The target is a 2'-5' RNA ligase family protein from Marinicaulis, or possibly one domain of it.

Target sequence: MTGHEGKRFNLFFALFPDQAAPDKIQALAAQLQNAHHLAGKPFVADRFHVSLQNLDRYECVPNEVVDSAGKAAAHLQQDSFDLTLDRAQSFSRGPGGCPLVLLPGDGVEALCEFHRNLGAALKREGLGRFAAFDFTPHLTLLYGDRLVEEHPVSPISWRVTEFSLVLSHVGQTRYDILGQWPLDEGAG

The binder is a nanobody with this starting sequence: QVQLVESGGGLVQPGGSLRLSCAASGSTSSINQNGWYRQAPGKQRELVAHIFPLGIITYADSVKGRFTISRDNAKNTVYLQMNSLKPEDTAVYYCNEYAFERGSSSGRLYPLSYSWGQGTQVTVSS

Predicted structure:
């Protein structure tokens, strides 16, 4: 075994929807749940997020990883950008069911650049093992009991002006925000 | 509006000590991310020390073991104790504060303010 047994904490960087977007996403999740007859419960609005970089699972709060991640974040220079989610689909069935997700349209190139820049910053701080993997940006709405084919949805947009280092308690709904950093004001 | 005022800078000989203070005024939150940064001539601003909202403390490698960040909540003041000072510590030192409120259901932090001080000069010279 590789030491995953007993791991209760997941550490990751994330963006949280802001402005009117969280409520719009909640309403859309309910609409899609109803339209597709899905059994899964939508997340509460404050839990919707787009993951940027996964920093693995742990038995205890990994202070050395948190320290290095915070240094990477503090020196990262990234302009603010607008992000629009405009398609829905399910990802493949996993242990919790079929994740129903929203996918980005406008802003996806800036989001992927952000992911790469954060990965490079993590590498400089000795966390390169987390930076070299595929990135499929998405926002999970719920875990359903059936697959939903990709289709358009009414667009939901917000301006991304900050990112967070998140510690989640596996199997619980609560996040602990360990740190948060603003993005630079971009061209208006 | 939160305003931050640094003090405690000055001229000191190598090996000496200084204590910087960052006093916050205005409406402040009990949930804060506080930091000290510095900028030497011709260089980019760099992190010196951070206190995260849950109390984890981070130091730049170049100052670890010599500098200590702390916070006095009763005085709304963050300190940077600088010992064993070297000429390469010469810079303008800035404090910042990212203040939050916590969401009732998720533990998510919602920004209230993001503030920088005006800076205080530290010069280490024989």
């Amino acid at each position: 075994m590789t030491g995953h047994e007993g791991k209760r904490f997941n550490l990751f960087f994330a963006l949280f929807p802001d402005q009117a977007a969280p409520d719009k996403i909640q309403a859309l999740a309910a609409q899609l749940q109803n339209a597709h007859h899905l059994a899964g419960k939508p997340f509460v609005a404050d839990r919707f997020h787009v993951s940027l970089q996964n920093l693995d699972r742990y038995e205890c709060v990994p202070n050395e990883v948190v320290d290095s991640a915070g240094k990477a974040a503090a020196h990262l220079q990234q302009d603010s950008f607008d992000l629009t989610l405009d398609r829905a689909q399910s990802f493949s069935r996993g242990p919790g069911g079929c994740p129903l997700v929203l996918l980005p349209g406008d802003g996806v190139e800036a989001l992927c650049e952000f992911h790469r820049n954060l990965g490079a910053a993590l590498k400089r701080e000795g966390l390169g093992r987390f930076a070299a993997f595929d990135f499929t940006p998405h926002l999970t709405l719920l875990y359903g009991d059936r697959l939903v084919e990709e289709h358009p949805v009414s667009p939901i947009s917000w301006r991304v002006t900050e990112f967070s280092l998140v510690l989640s308690h596996v199997g619980q709904t609560r996040y602990d925000i360990l740190g948060q950093w603003p993005l630079d004001e971009g061209a208006g | 509006q939160v305003q931050l005022v640094e003090s405690g800078g000055g001229l000191v000989q190598p090996g000496g000590s200084l204590r910087l203070s960052c006093a916050a005024s205005g409406s402040t939150s009990s949930i804060n991310q506080n930091g000290w940064y510095r900028q030497a001539p011709g260089k980019q601003r760099e992190l010196v020390a951070h206190i995260f909202p849950l109390g984890i403390i981070t130091y730049a490698d170049s100052v670890k073991g010599r500098f200590t960040i702390s916070r006095d909540n009763a005085k709304n003041t963050v300190y940077l104790q600088m010992n064993s000072l070297k000429p390469e510590d010469t810079a303008v030192y800035y404090c910042n504060e990212y203040a939050f409120e916590r969401g009732s259901s998720s533990g998510r932090l919602y920004p209230l303010s993001y503030s920088w001080g005006q800076g205080t000069q530290v010069t280490v010279s024989s």

The site spans a target helix from V66 to H75, a strand from D176 to P182, and nearby loops carrying F16, D46 and Y175. Residues are numbered sequentially along each chain, without an antibody numbering scheme, and every edit is to the binder. All structures and outcomes here are computed, not measured.

## Round 1: F100→L

Q: F100 in CDR3 rests against target Q180. Is the F100→L variant predicted to bind worse?

A: Yes, worse, so the starting design stays. The variant cannot be placed reliably on the target. A flat ring may cover the glutamine better than a smaller, branched side chain does.

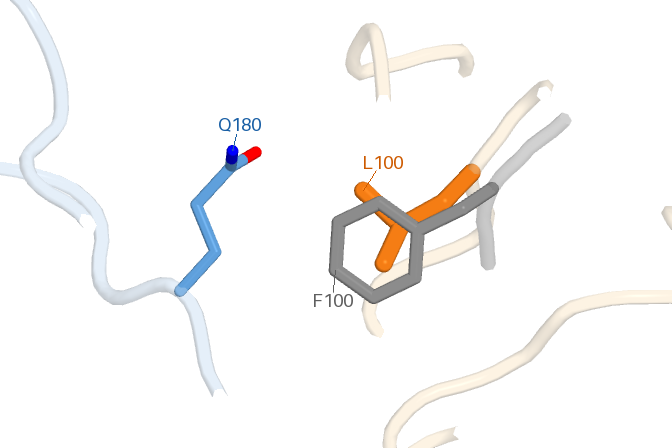
F100→L beside target Q180, with the old side chain in gray, the new one in orange and target residues in blue. Here and below, any dashes link polar atoms that lie close in one sampled model; only those that persist from model to model count as bonds in the text.

## Round 2: I57→E

Q: I57 in CDR2 only grazes target D67. What is the call on I57→E: keep, cut or indifferent?

A: Cut; predicted binding worsens. No dependable pose emerges, but a negative charge near the aspartate is a plausible cause.

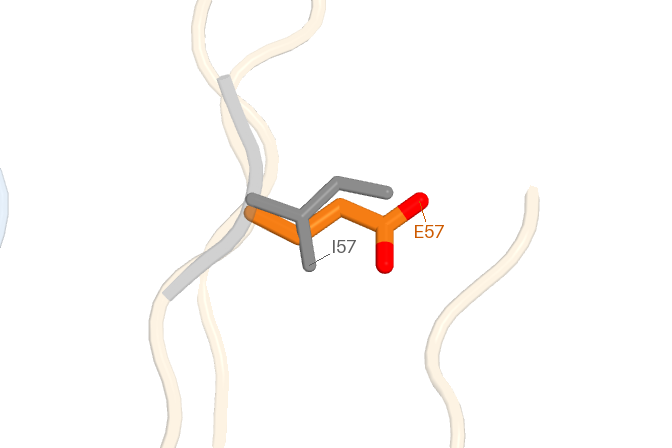
I57→E, with no target residue close enough to be drawn.

## Round 3: H50→L

Q: H50 in CDR2 brushes target A74 and W181. What is the predicted binding outcome of H50→L?

A: An improvement, and this becomes the best design so far. L50 only skims W181, but binder F52 gains contact with target V66 and G70 while leaving G179. Leucine probably suits these nonpolar surroundings and may help its neighbor settle against the helix.

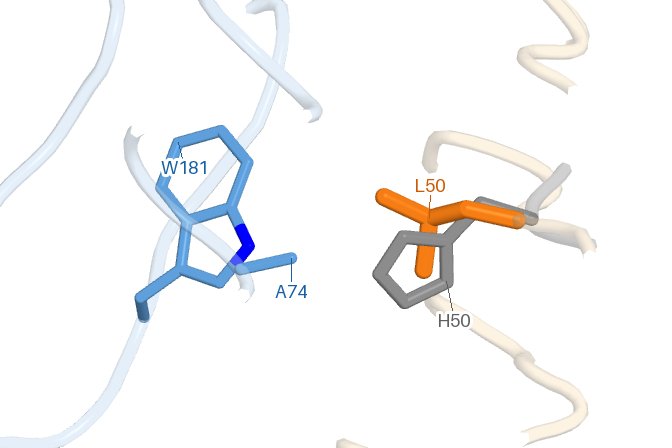
H50→L near target A74 and W181.

## Round 4: Y98→E

Q: Y98 in CDR3 lies across target Q180, W181 and P182. Should we expect Y98→E to be a downgrade from the best design so far?

A: Yes, a large one, and the edit is dropped. The modelled binding mode becomes uncertain. Glutamate likely cannot replace the ring's broad contact with tryptophan and proline, and it brings charge toward target E162.

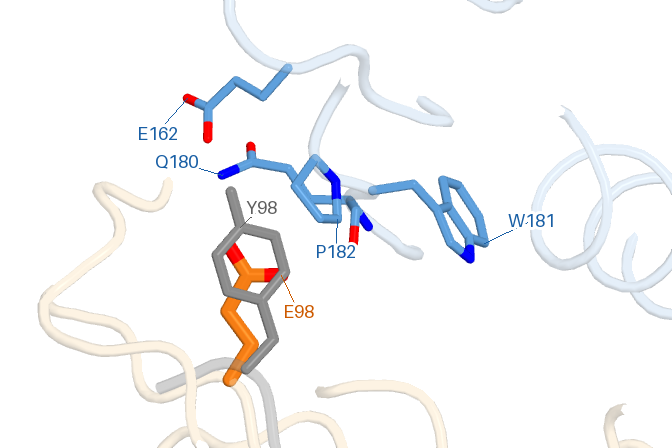
Y98→E with target E162, Q180, W181 and P182.

## Round 5: F52→V

Q: F52 in CDR2 bridges target V66 and G70 on the helix and L178 and W181 on the strand. What is the expected binding outcome of F52→V?

A: Likely much impaired, so F52 stays. The variant has no trustworthy pose. Valine is hydrophobic but may be too short to fill this space.

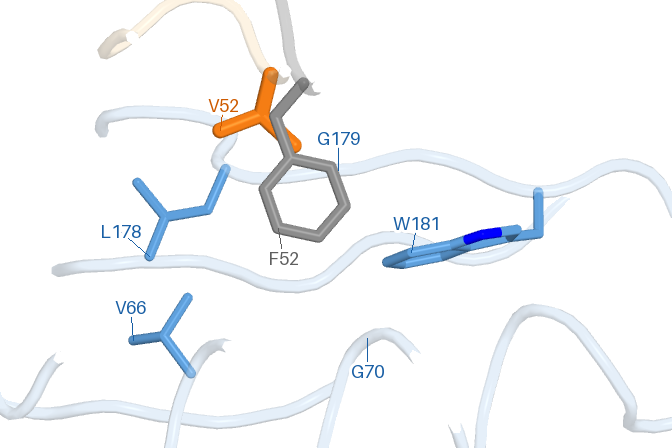
F52→V among target V66, G70, L178, G179 and W181.

## Round 6: L54→F

Q: L54 in CDR2 leans on target D176. Is the L54→F variant predicted to bind worse?

A: Yes, far worse, and it is discarded. Its placement is unresolved, though a rigid ring may fit poorly where leucine meets the strand.

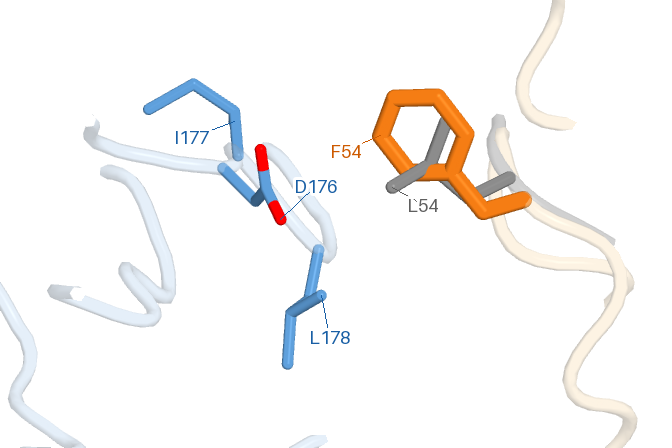
L54→F beside target D176, I177 and L178.

## Round 7: F52→Q

Q: F52 sits among target V66, G70, L178 and W181. Is F52→Q a keep, a cut or a matter of indifference?

A: Cut; predicted binding worsens sharply, with no reliable pose. Glutamine reaches farther than valine, but its polar amide is probably costly to bury in this greasy hollow.

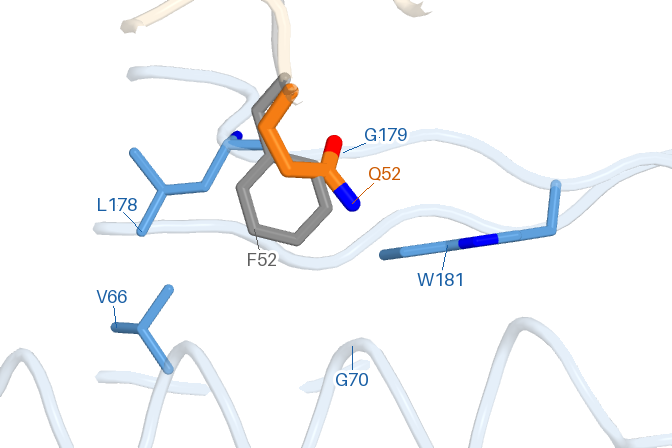
F52→Q among target V66, G70, L178, G179 and W181.

## Round 8: Y110→S

Q: Y110 in CDR3 hydrogen-bonds to target D46 in the starting design but only brushes it in the best design so far. What is the predicted outcome of Y110→S?

A: A large reduction in binding, so the tyrosine stays. The complex is no longer modelled with certainty. Such a light contact does not explain the loss; the ring may help shape CDR3.

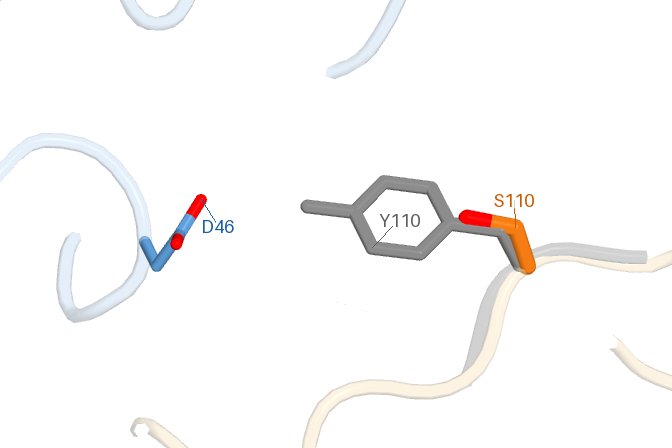
Y110→S near target D46.

## Round 9: P53→E and F100→I

Q: P53 in CDR2 grazes target L178 and G179, while F100 meets target Q180. Is combining P53→E with F100→I expected to be a downgrade?

A: Yes, a severe one, and neither edit is kept. No clear pose emerges. Losing proline could loosen CDR2, and losing the ring could cost contact as in round 1, but the effects cannot be separated.

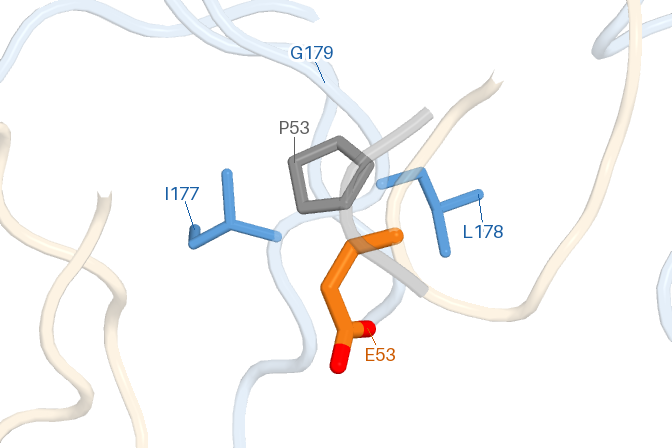
P53→E beside target I177, L178 and G179.

## Round 10: Y59→Q

Q: Y59 in CDR2 hydrogen-bonds through its backbone to target K71. How is Y59→Q expected to bind relative to the best design so far?

A: Likely comparably, and Y59 is retained. Q59 has only faint contact with target D67 and K71, and binder F52 slips off target G70. The old bond used the backbone, which may explain why the side chain matters little here.

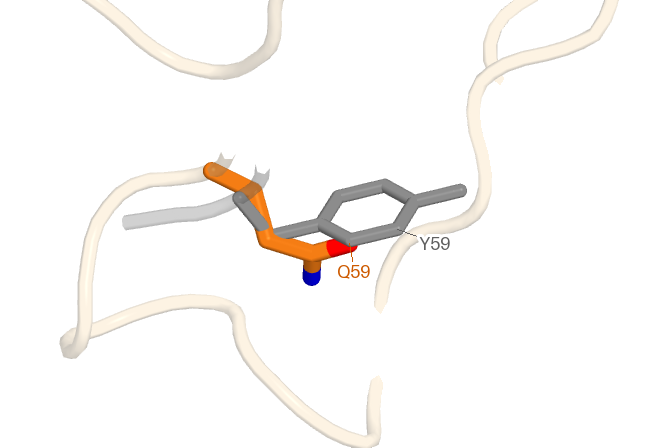
Y59→Q, with no target residue near enough to be shown.

## Round 11: F52→I and L109→P

Q: F52 fills the space between the target's helix and strand, and L109 in CDR3 rests on target I177. Is a variant with F52→I and L109→P predicted to bind worse?

A: Yes, far worse, and both edits are dropped. The pose is uncertain. Isoleucine, branched close to the backbone like valine, may fit badly, while proline restricts the loop and removes a backbone hydrogen-bond donor. Either could be responsible.

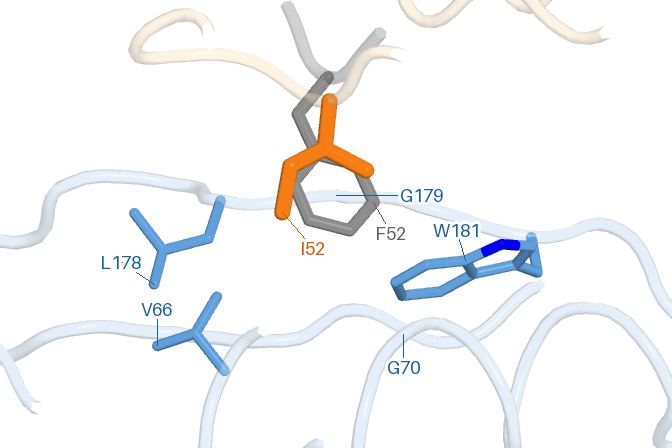
F52→I among target V66, G70, L178, G179 and W181.

## Round 12: L50→R and S105→H

Q: L50 skims target W181, and S105 in CDR3 hydrogen-bonds to target D46. What is the call on L50→R with S105→H: keep, cut or indifferent?

A: Cut; predicted binding falls steeply, and the variant cannot be positioned reliably. Arginine may bury a charge in nonpolar surroundings, and histidine may crowd the loop at D46. Neither edit is tested alone.

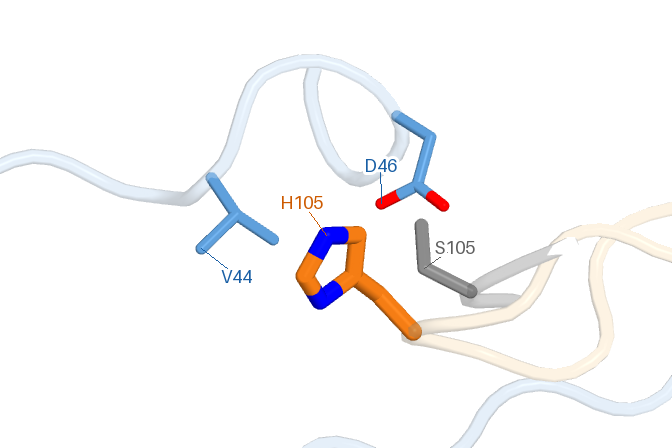
S105→H near target V44 and D46.

## Round 13: L109→S

Q: L109 lies against target I177. What is the predicted binding outcome of L109→S?

A: A reduction, so leucine stays. S109 still reaches I177, but other contacts shift. Binder S105 loses its bond to target D46, binder F52 trades G70 for G179, binder L54 trades D176 for L178, and binder I56 picks up N63. Serine probably offers the isoleucine too little hydrophobic surface to hold the original pose.

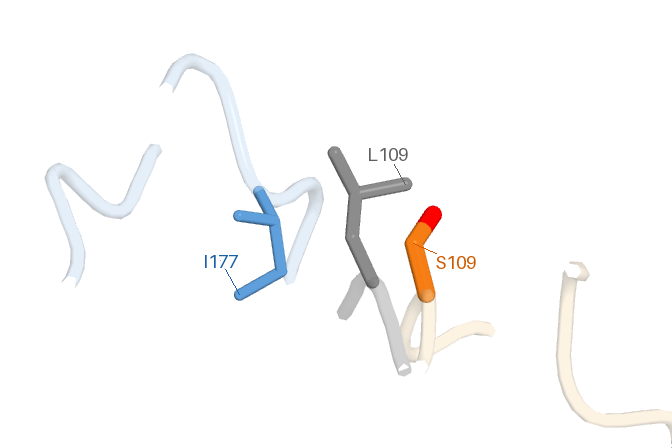
L109→S beside target I177, with the old binder laid onto the new pose.

## Round 14: L54→H

Q: L54 contacts target D176. Should L54→H be expected to be a downgrade?

A: Yes, and it is not kept. H54 meets target L178 instead, binder F52 gains target G179, and binder I56 loses target V66. With phenylalanine also faring poorly, this position seems to prefer leucine's shape to a ring.

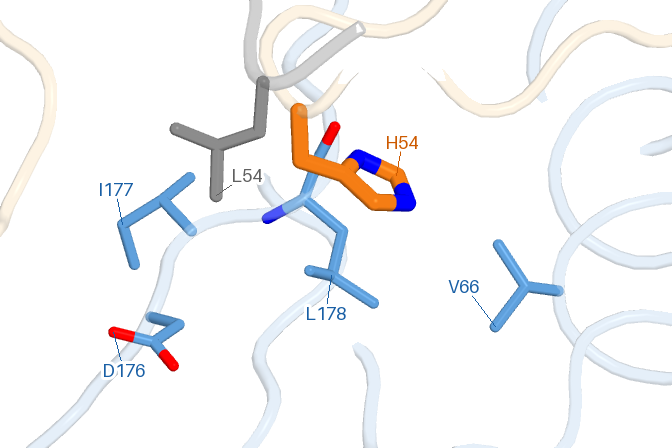
L54→H with target V66, D176, I177 and L178.

## Round 15: F52→S

Q: F52 touches target V66, G70, L178 and W181. What is the expected outcome of F52→S?

A: Binding is likely much impaired, and the edit is rejected. No credible pose is found. Small, polar serine presumably leaves the hydrophobic hollow unfilled.

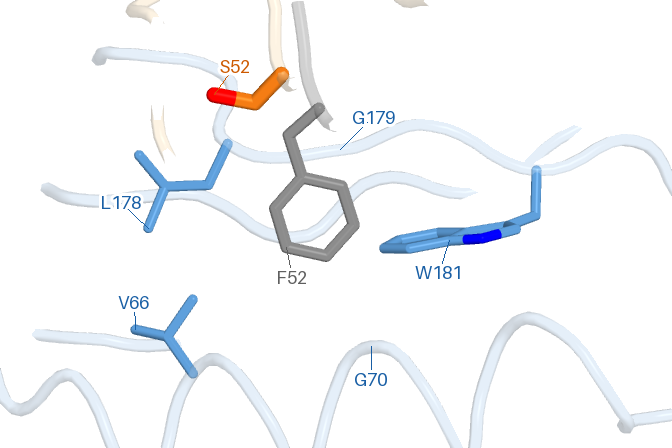
F52→S among target V66, G70, L178, G179 and W181.

## Round 16: T58→I

Q: T58 in CDR2 hydrogen-bonds to target D67 and sits against both D67 and K71. Is the T58→I variant predicted to bind worse?

A: No, far better, and it joins H50→L in the best design so far. I58 gives up the hydrogen bond but covers target D67, G70 and K71. Binder F52 moves from G70 to G179, and binder L109 gains a backbone hydrogen bond to target Q180. Glycine leaves an open patch on the helix, and filling it beside lysine's hydrocarbon stem is probably worth more than the lost bond.

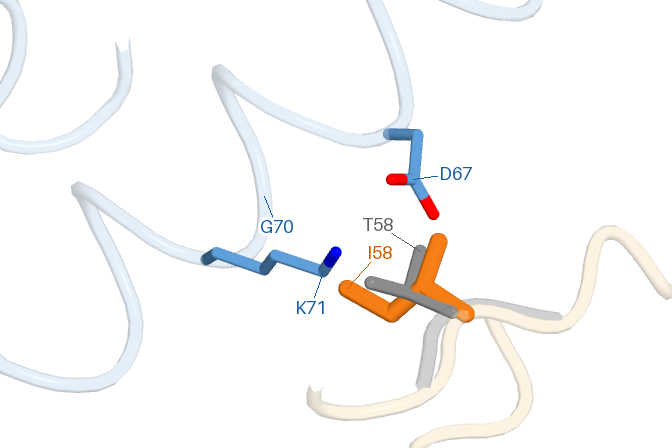
T58→I against target D67, G70 and K71.

## Round 17: Y98→E

Q: With I58 in place, Y98 still lies across target Q180, W181 and P182. Is Y98→E on this background a keep, a cut or a matter of indifference?

A: Cut; predicted binding again worsens greatly. This time a pose is available, and E98 only grazes those residues. That supports the idea that the ring supplies contact glutamate cannot, even with a better fit at the helix.

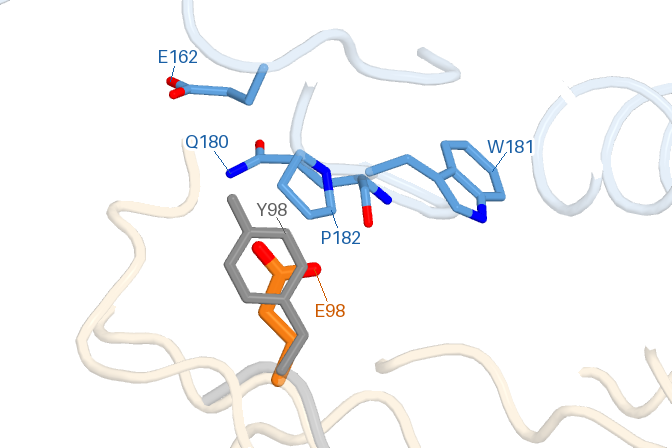
Y98→E with target E162, Q180, W181 and P182.

## Round 18: F52→L and S105→G

Q: F52 now touches target V66, L178, G179 and W181, and S105 hydrogen-bonds to target D46. What is the predicted outcome of F52→L with S105→G?

A: An improvement, and both edits are kept. L52 holds on to L178 and W181, while G105 only brushes D46. Binder S106 gains a backbone hydrogen bond to D46, and binder K64 loses a salt bridge with target D67. Leucine may supply enough hydrophobic reach now that I58 covers G70, and glycine may let CDR3 turn toward D46. Neither edit can be credited alone.

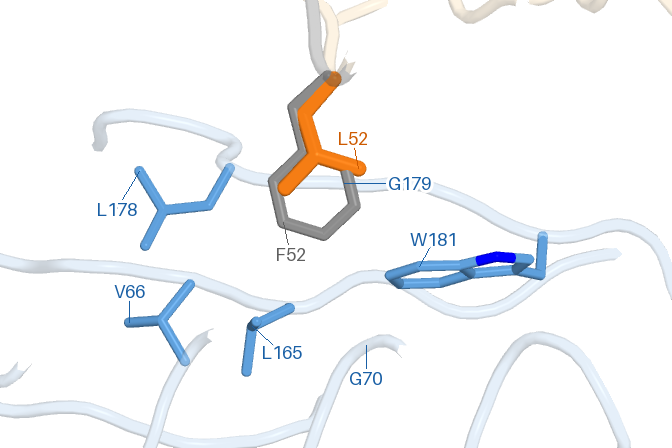
F52→L among target V66, G70, L165, L178, G179 and W181.

## What the target wants

The best design overall carries H50→L, F52→L, T58→I and S105→G. It is predicted to bind far better than the starting design, with a confidently modelled interface.

Final sequence: QVQLVESGGGLVQPGGSLRLSCAASGSTSSINQNGWYRQAPGKQRELVALILPLGIIIYADSVKGRFTISRDNAKNTVYLQMNSLKPEDTAVYYCNEYAFERGSGSGRLYPLSYSWGQGTQVTVSS

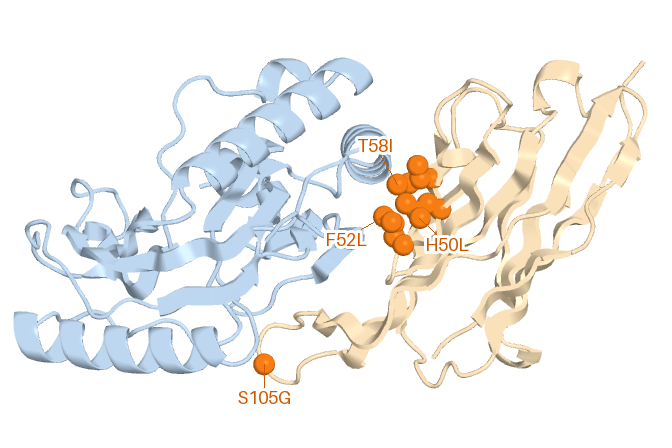
The final complex, with the target in pale blue, the binder in pale orange and side chains that differ from the start as orange spheres.

The predictions favor hydrophobic CDR2 side chains along the target's helix and strand. Isoleucine at binder position 58, over target G70 and K71, gives the largest gain, and leucine beats histidine at 50. Position 52 appears to need a nonpolar side chain long enough to reach target L178 and W181: phenylalanine serves, as does leucine in the final combination. Leucine is preferred at 54, while 59 tolerates glutamine.

In CDR3, the predictions favor the rings of Y98 and F100 against the target stretch from Q180 to P182, leucine at 109 against target I177, and tyrosine at 110 despite its light contact. In the final model, binder S106 hydrogen-bonds to target D46 and Y175, binder R108 meets target F16 and P17, and binder D61 forms a salt bridge with target K71. Binder Q33, L47, I56 and Y114 also make contact, but no round edits these supporting positions.

The predictions argue against short or polar side chains at 52, rings at 54, glutamate at 57 or 98, and serine at 109 or 110. Glutamate at 53, arginine at 50, histidine at 105, proline at 109 and isoleucine at 52 or 100 appear only in losing pairs, so the case against each is less certain.